Minibinder substitutions against a DUF3788 family protein

A tryptophan, set in a loop beside an arginine, marks the binding site on this target, a DUF3788 family protein from Myxococcota. The binder is a helical miniprotein of 85 residues. All structures and binding effects described here come from computation, and none has been measured.

Target sequence, possibly one domain of the protein: MNAEHPDAVWREAFTQLRATLGQEGWTVYRSRNGVKARWRWLSVGLKHKPTRDGAPPWRARLRDGFPRYLVTETRADEPLAALGPVIEEARDVARFCDGRLGLVANPSKSWLGHRVWQAVRPVKRRK

Starting binder: SLQRQIRLVVYLFQIAAIGLEMNVPVDRVVNHLLDLAAEVPGSEELMKKIEEIKNDDSLSDQEKLKQLLEVVAEFKKSFYKKIQQ

In silico complex, binder last:
């Protein structure tokens, strides 16, 4: 079950994402149950997800694709401690991909994303 | 290691997807995909399909980029099915 936490905790995590990934072309936003950042087909998210076995409750994830597959997950007892390693991996992945293709960020090509969606969306097998 | 394989599969998907979105030259996308796939165990069929797409003169560059993403996405799906066992 997600626990409610003071807005200050979520505001701090949001500020951290904006100060790091947000400076490198990621779109950062607050959701009802967490804080997220998105870049092309990557996403970073932070949630509070306590477990019965007492594992650290702050969970940060890096995901890719459609549907999003888990790339990495970090848990910690403090929200920024969970988020930090995931931010660094996300930066590394994004920099590698743009660097290999010789690209700079180009965030306003939403109609090009339609072609990717058509290529990767679940297609029902023909009979 | 498993985490290294996951990272390589992420690179494969993102490079194919960005290549299609940004209309990157086909040969550049193919070369990067083959370099990365060579380091992923079980990628032999994927690499063969990539070469077939590269060499298919009936496909436009746009269609080649789309098919490259399709075969990479299917490989990613299959890869994640295997590691969830």
């Amino acid at each position: 079950m997600n626990a409610e936490h003071p807005d200050a905790v979520w505001r701090e995590a949001f500020t951290q994402l904006r100060a790091t990934l947000g400076q490198e072309g990621w779109t950062v936003y607050r959701s009802r149950n967490g804080v997220k950042a998105r870049w092309r087909w990557l996403s970073v998210g932070l949630k509070h997800k306590p477990t019965r076995d007492g594992a650290p409750p702050w969970r940060a994830r890096l995901r890719d694709g459609f549907p999003r597959y888990l790339v990495t997950e970090t848990r910690a007892d403090e929200p920024l401690a969970a988020l930090g390693p995931v931010i660094e991996e996300a930066r590394d992945v994004a920099r590698f991909c743009d660097g290999r293709l010789g690209l700079v960020a180009n965030p306003s090509k939403s109609w090009l994303g339609h072609r990717v969606w058509q290529a990767v969306r679940p297609v029902k097998r023909r009979k | 290691s498993l985490q290294r394989q996951i990272r390589l599969v992420v690179y494969l998907f993102q490079i194919a997807a960005i290549g299609l979105e940004m209309n990157v030259p086909v040969d550049r996308v193919v070369n990067h995909l083959l370099d990365l796939a060579a380091e992923v165990p079980g990628s032999e069929e994927l690499m063969k399909k990539i070469e077939e797409i590269k060499n298919d003169d009936s496909l436009s560059d746009q269609e080649k980029l789309k098919q490259l993403l399709e075969v990479v996405a299917e490989f990613k799906k299959s890869f994640y099915k295997k590691i969830q066992q």

The tryptophan is target W41. The binder's first helix runs past it through the middle of the site, with helices 2 and 4 making contacts to either side. Each variant is made from, and compared with, the parent, meaning the best design up to that point. Substitutions are always in the binder.

1. With K to E at position 66, one would expect the variant to bind about as tightly as the parent. The lysine, on helix 4, rests against target A119, whereas the glutamate only grazes target R115. Reversing the charge brings no salt bridge, and the lost contact seems to matter little. The parent stays.

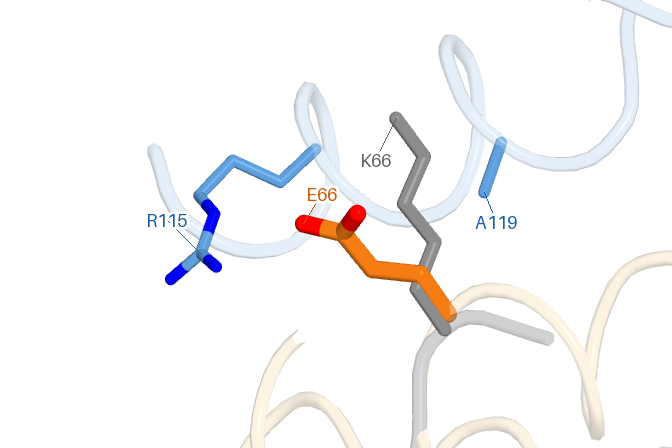
K to E at position 66 near target R115 and A119, with the old side chain gray, the new one orange and target residues blue. Throughout, dashed lines are the polar contacts of just the one model drawn; only those that persist from model to model count as bonds in the text.

2. The variant with M to F at position 22 and Q to M at position 62 is a far worse predicted binder than the parent. Binder M22, at the end of helix 1, lies against target L103, and Q62 on helix 4 just reaches target R115. The variant cannot be placed reliably on the target, so its contacts are unknown. A rigid ring may fit poorly where a flexible methionine sat, but either substitution could be responsible. Both are dropped.

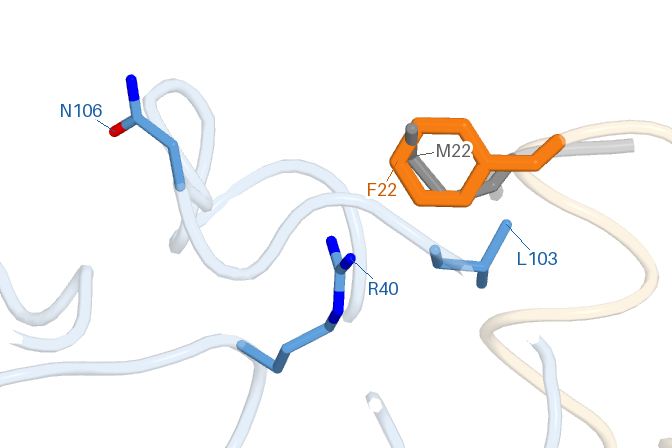
M to F at position 22, with target R40, L103 and N106.

3. R to Q at position 7 is likely a setback. The arginine, early in helix 1, forms a salt bridge with target E89 and lies along target V93. The shorter, neutral glutamine holds neither contact, which suggests that this spot needs reach, positive charge or both. R7 stays.

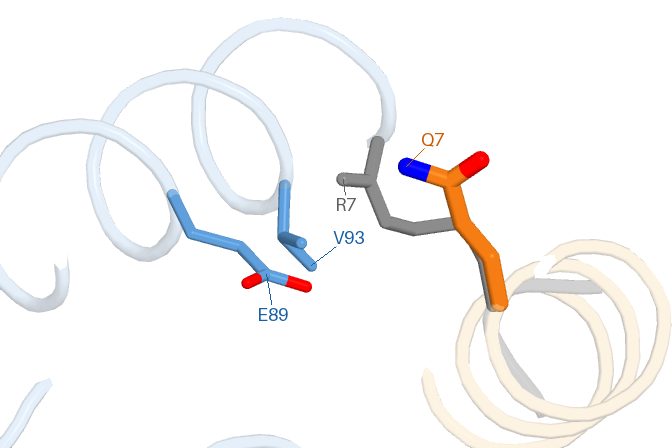
R to Q at position 7, with target E89 and V93.

4. For M to E at position 22 with K to Q at position 76, the predicted verdict is beneficial. Binder E22 keeps the methionine's contact with target L103 and adds a salt bridge to target R40. On helix 4, Q76 replaces the lysine's salt bridge to target D64 with a hydrogen bond and still touches target Y69. The new charge pair is a plausible source of the gain, though neither substitution is tested alone. This variant becomes the parent.

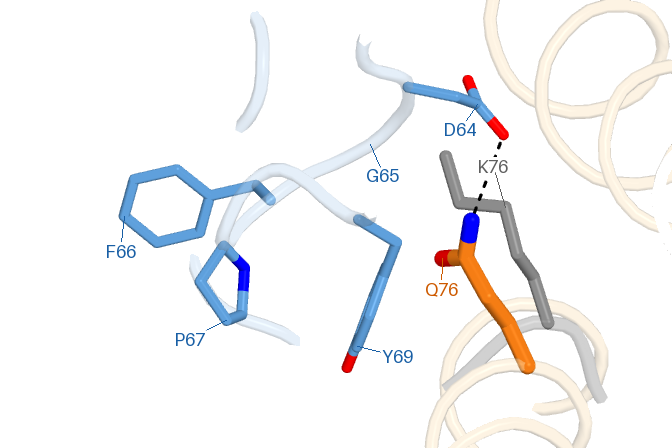
K to Q at position 76, with target D64, G65, F66, P67 and Y69.

5. Given K to Q at position 66 and Q to G at position 84, one would expect tighter binding than the parent's. Neither position holds a lasting contact in the parent, and afterward Q66 merely brushes target A119. The changes lie elsewhere: binder F13 touches target V120, and the terminal Q85 settles against target L70, taking over from Y80 the hydrogen bond to its backbone. Glycine may let the tail bend into place, but its share is not isolated. Both substitutions are carried forward.

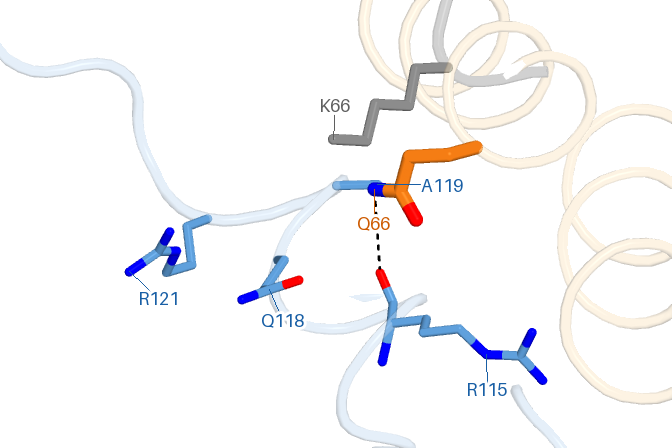
K to Q at position 66, with target R115, Q118, A119 and R121.

6. The variant with F to Y at position 13 and R to W at position 28 is computed to be a worse binder than the parent. Binder F13 nestles among target W41, D64, G65 and V120, and tyrosine keeps only W41. On helix 2, W28 retains the arginine's contact with target L101 and adds target P122. Binder A17 and L20 lose their hold on target V116 and R115, respectively. The hydroxyl may be hard to accommodate, although the bulky tryptophan could also shift the binder. Neither is kept.

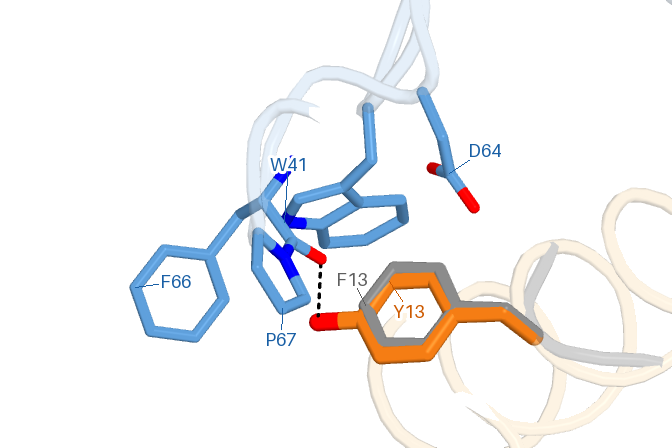
F to Y at position 13, with target W41, D64, F66 and P67 and the old binder laid onto the new pose.

7. I to D at position 18 is likely a major setback. The isoleucine, on helix 1, fits against target W39, R40 and L101, and with aspartate no dependable bound arrangement emerges. Despite the nearby arginine, a short, charged side chain probably cannot replace the hydrocarbon surface here, and aspartate is also a poor helix former. I18 stays.

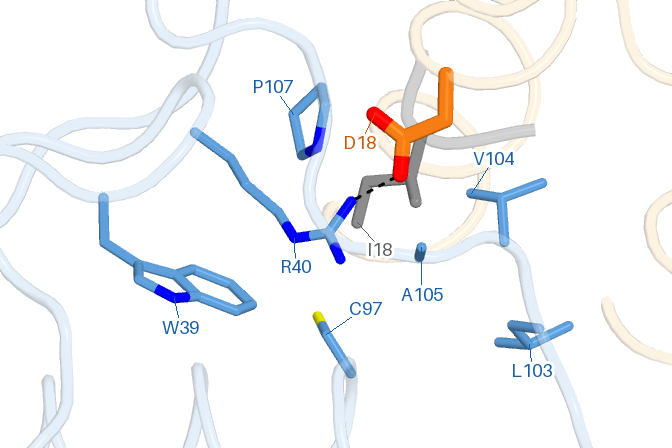
I to D at position 18, with target W39, R40, C97 and L103 among the residues drawn.

8. On H to Q at position 32, the computed verdict is beneficial. The histidine, on helix 2, lies against target R100 and hydrogen bonds to both its backbone and its side chain. Glutamine gives up the backbone bond and keeps the rest. Elsewhere, binder I15 gains target C97, E21 gains target V116 and V24 gains target L101, while A17 leaves target W41. The local contacts do not explain the gain, so better seating of the whole binder may be the cause. This variant is the new parent.

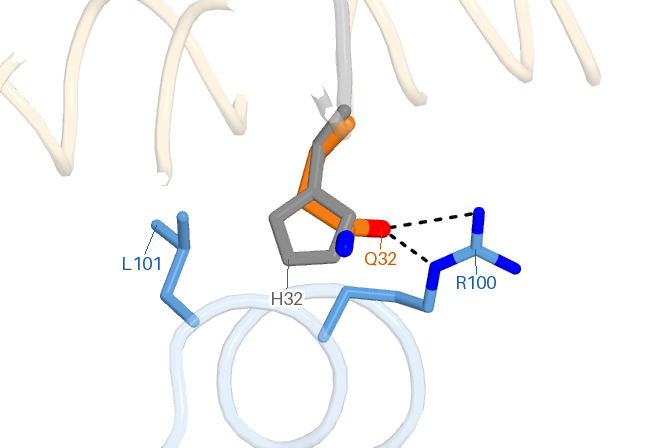
H to Q at position 32, with target R100 and L101.

9. With I to Q at position 18 and E to I at position 70, one would expect weaker binding than the parent's. Binder Q18 touches target R40 and L103 but abandons W39 and L101. On helix 4, I70 meets target A119 as the glutamate did. Binder Q14 gains target D64, while I15 loses target C97 and L69 loses target A119. Together with the aspartate result, this points to a need for nonpolar bulk at position 18, though I70 may contribute. The parent stays.

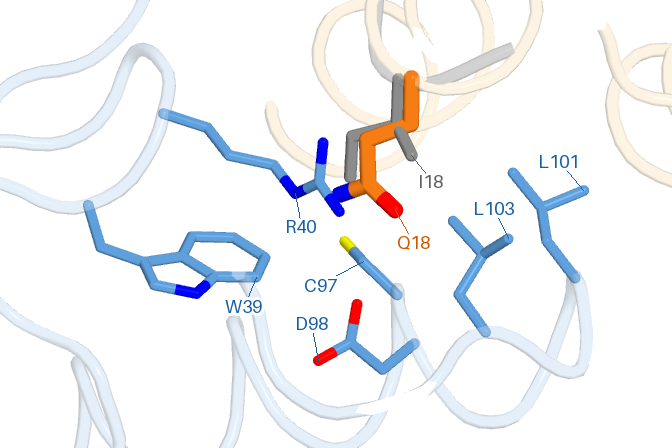
I to Q at position 18, with target W39, R40, C97, D98, L101 and L103.

10. The variant with Q to F at position 3 and F to L at position 13 is a worse binder than the parent in the model. Binder Q3 only skims target V71, T72 and E89, and phenylalanine finds no regular partner there. L13 keeps target G65 and picks up D64, but loses the contact with W41. Binder A17 moves from target V116 to W41, and L20 loses its backbone hydrogen bond to target R115. Phenylalanine may suit position 13 best, but both replacements come with a second substitution. This pair is discarded.

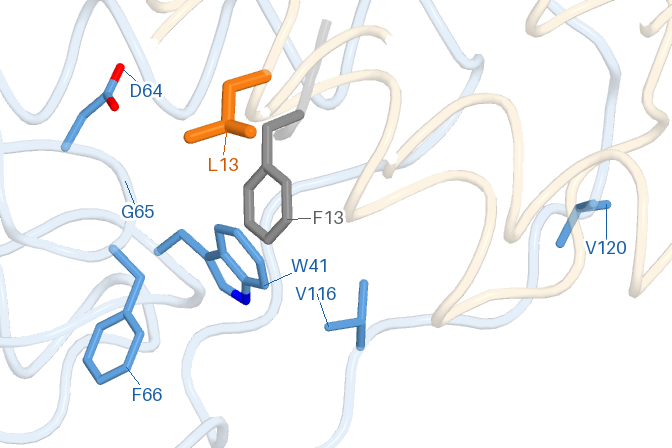
F to L at position 13, with target W41, D64, G65, F66, V116 and V120.

11. L to E at position 20 is likely a wash. The leucine, late in helix 1, covers target R115 and V116 and bonds to R115 through its backbone. Glutamate holds none of this and forms no salt bridge with the arginine. Binder A17 again trades target V116 for W41, and L69 loses target V116 and A119. The contacts do not explain why so much can go at so little cost. L20 stays.

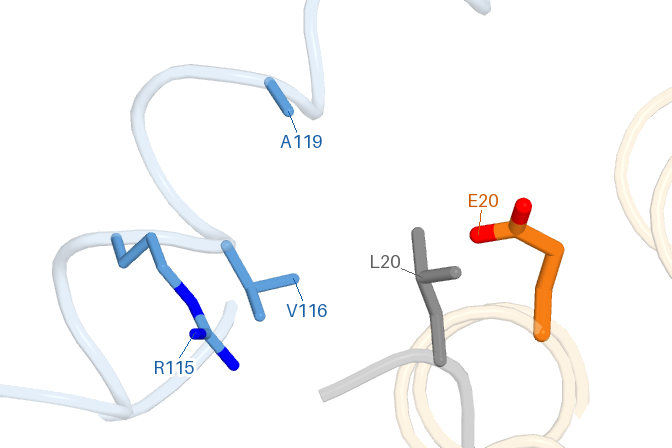
L to E at position 20, with target R115, V116 and A119.

12. For L to M at position 20, the predicted verdict is inconsequential. Methionine, similarly nonpolar, covers target R115 and V116, though without the backbone hydrogen bond. Binder A17 gains target W41 and E21 loses target V116. Since glutamate does about as well, this position seems to ask little of its side chain. The parent is unchanged.

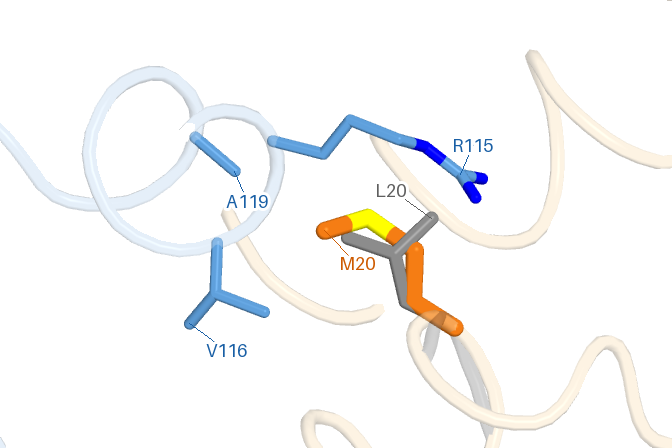
L to M at position 20, with target R115, V116 and A119.

13. Given V to L at position 10 and Y to M at position 80, one would expect the variant to bind more weakly than the parent. On helix 1, L10 keeps the valine's contacts with target D64 and V71 and extends to V93. On helix 4, M80 touches target Y69 as the tyrosine did. Binder A17 gains target W41 and E21 loses target V116. These contacts offer no clear explanation, though crowding at position 10 and loss of the ring at position 80 are both possible. Neither substitution is kept.

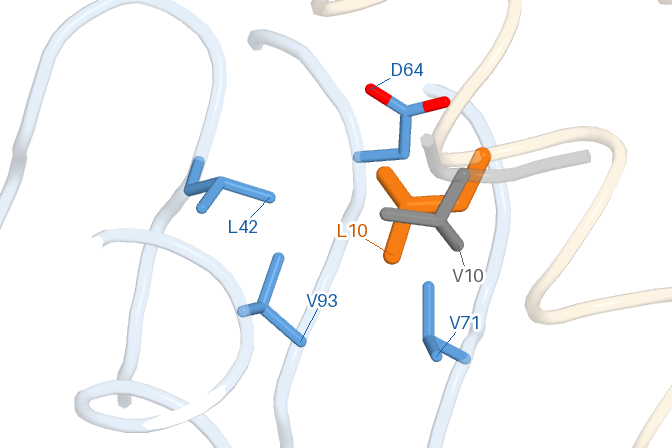
V to L at position 10, with target L42, D64, V71 and V93.

14. The variant with L to I at position 69 is predicted to be about as good a binder as the parent. The leucine, on helix 4, sits against target V116, A119 and V120, while isoleucine, branching closer to the backbone, makes only glancing contact with the latter two. A close fit to this patch appears to be optional. L69 stays.

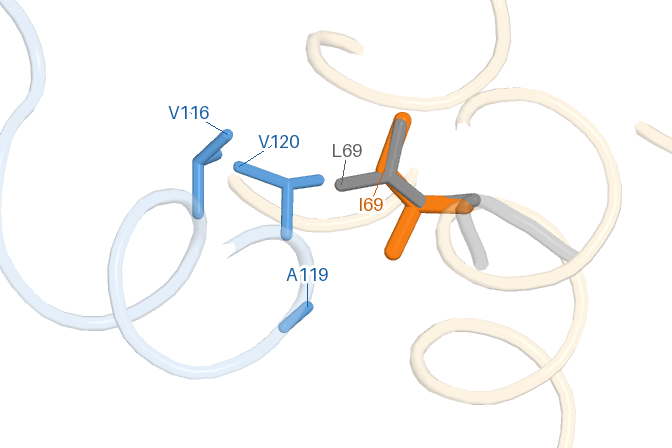
L to I at position 69, with target V116, A119 and V120.

15. E to P at position 70 is likely to make little difference. The glutamate leans on target A119, which proline hardly reaches. That contact seems dispensable. Proline usually strains a helix, but no penalty shows in this prediction. E70 stays.

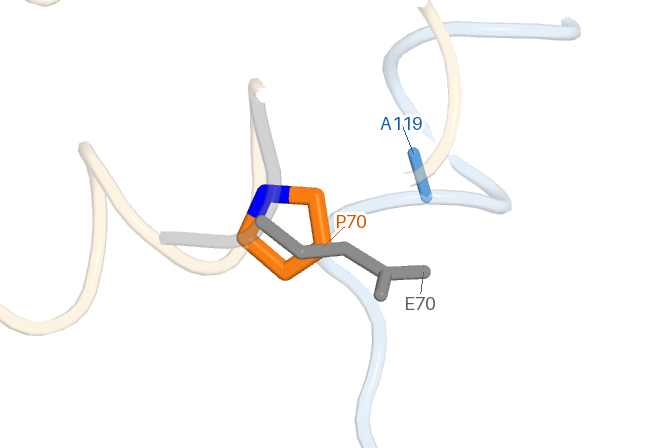
E to P at position 70, with target A119.

16. On A to W at position 17 with Y to R at position 80, the modelled verdict is detrimental. Binder A17, in helix 1, faces target V116, whereas tryptophan lies against target R40 and W41. R80 keeps target Y69 and adds a hydrogen bond to the backbone of target L70, and binder L36 gains target R100. However, binder L20 leaves target R115 and E21 leaves target V116. The large ring may wedge helix 1 away from that target helix, though losing Y80 could matter too. Both are dropped.

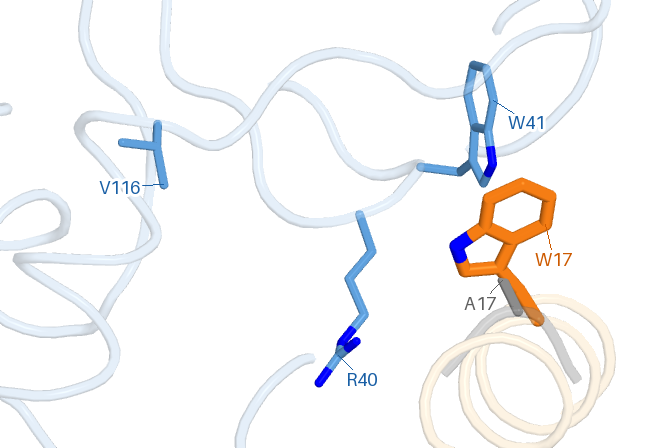
A to W at position 17, with target R40, W41 and V116.

17. With Q to K at position 32, one would expect weaker binding than the parent's. Lysine still lies against target R100, but the glutamine's hydrogen bond gives way to two positive charges side by side. Binder V24 and R28 both lose target L101, while A17 gains target W41. Repulsion probably pushes this part of the binder outward. Q32 stays.

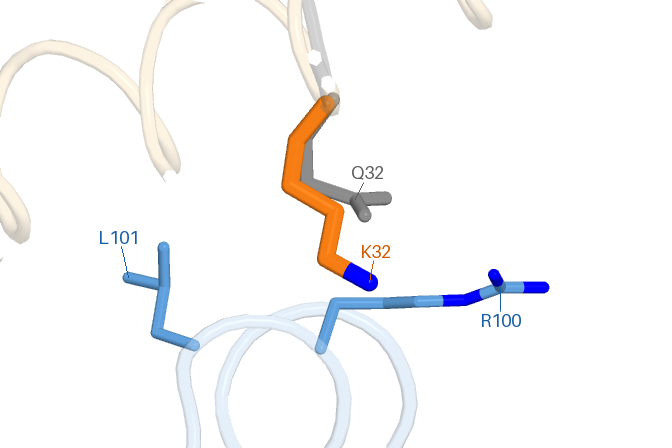
Q to K at position 32, with target R100 and L101.

18. The variant with L to F at position 69 and E to L at position 70 is computed to bind about as well as the parent. Binder F69 leaves target V116, A119 and V120 for W41, and L70 lets go of target A119. Binder Q14 gains target D64 but loses its hydrogen bond to the backbone of target W41. Binder A17 shifts from target V116 to W41, and L20 loses its backbone bond to target R115. Gains may offset losses, and the result fits the tolerance already seen at both positions. The parent stays.

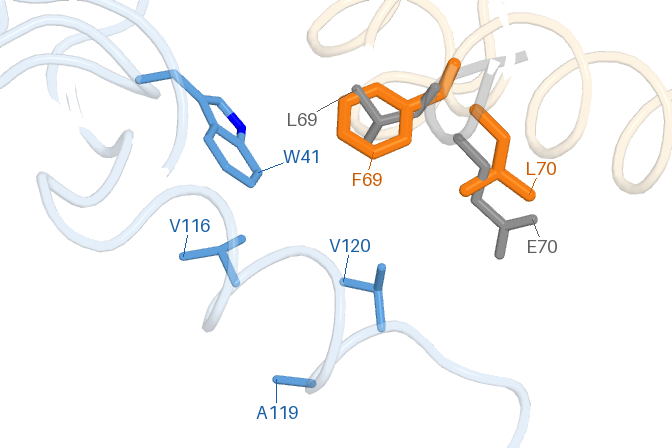
L to F at position 69 and E to L at position 70, with target W41, V116, A119 and V120.

19. R to N at position 7 with Q to I at position 76 is likely a severe setback. Asparagine only brushes target V71 and E89, forfeiting the salt bridge and the contact with target V93. Isoleucine cannot hydrogen bond to target D64 and also loses target Y69, and binder Q85 comes away from target L70. Removing R7 is already unfavorable in variant 3, so the larger drop may reflect the loss of two polar anchors at once. Neither substitution is kept.

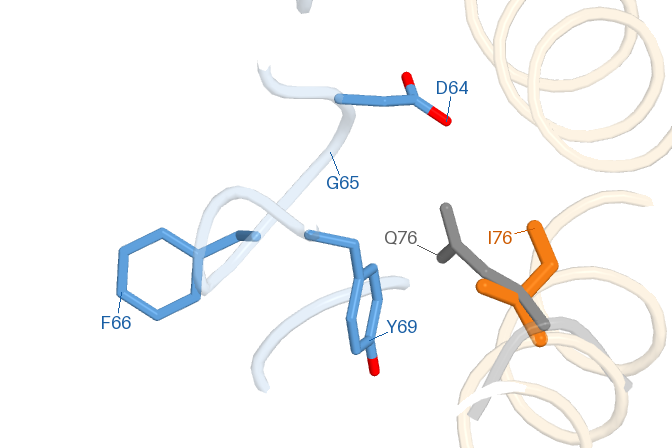
Q to I at position 76, with target D64, G65, F66 and Y69.

The best design overall is variant 8, which is predicted to bind far better than the starting binder and has a confidently modelled interface. It carries M to E at position 22, H to Q at position 32, K to Q at positions 66 and 76, and Q to G at position 84.

Final binder: SLQRQIRLVVYLFQIAAIGLEENVPVDRVVNQLLDLAAEVPGSEELMKKIEEIKNDDSLSDQEKLQQLLEVVAEFQKSFYKKIGQ

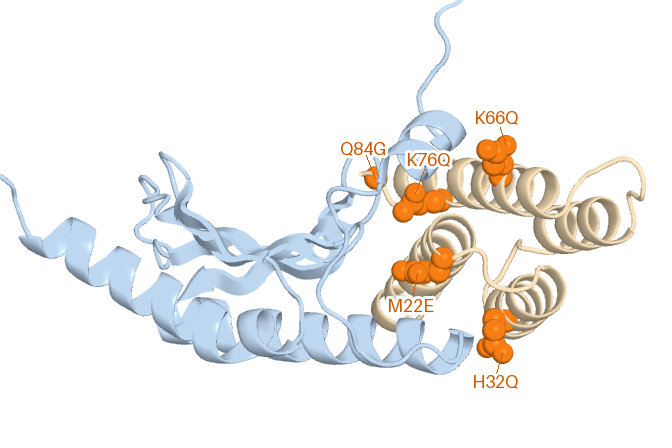
The final complex, with the target pale blue, the binder pale orange and side chains that differ from the start as orange spheres.

Against this target, the predictions favor an interface carried by helix 1. The clearest preferences, each from a single substitution, are arginine at position 7 for target E89, a nonpolar isoleucine at position 18 for target W39, R40 and L101, and a neutral hydrogen-bonding glutamine at position 32 for target R100. Paired substitutions give weaker support to phenylalanine at position 13 beside target W41, small side chains at positions 10 and 17, glutamate at position 22 for target R40, and a polar partner at position 76 for target D64. Tyrosine at position 80 and a tail that reaches target L70 may also help. Binder I6, Y11, Q14, I15 and E21 line the interface but are never varied.

Positions 20, 69 and 70, facing the target helix from R115 to V120, accept varied side chains with little predicted change, and position 66 tolerates a charge reversal. The predictions argue against short neutral residues at position 7, polar or acidic ones at position 18, and a positive charge at position 32. Less certainly, they disfavor large rings at positions 17 and 22 and a nonpolar residue at position 76.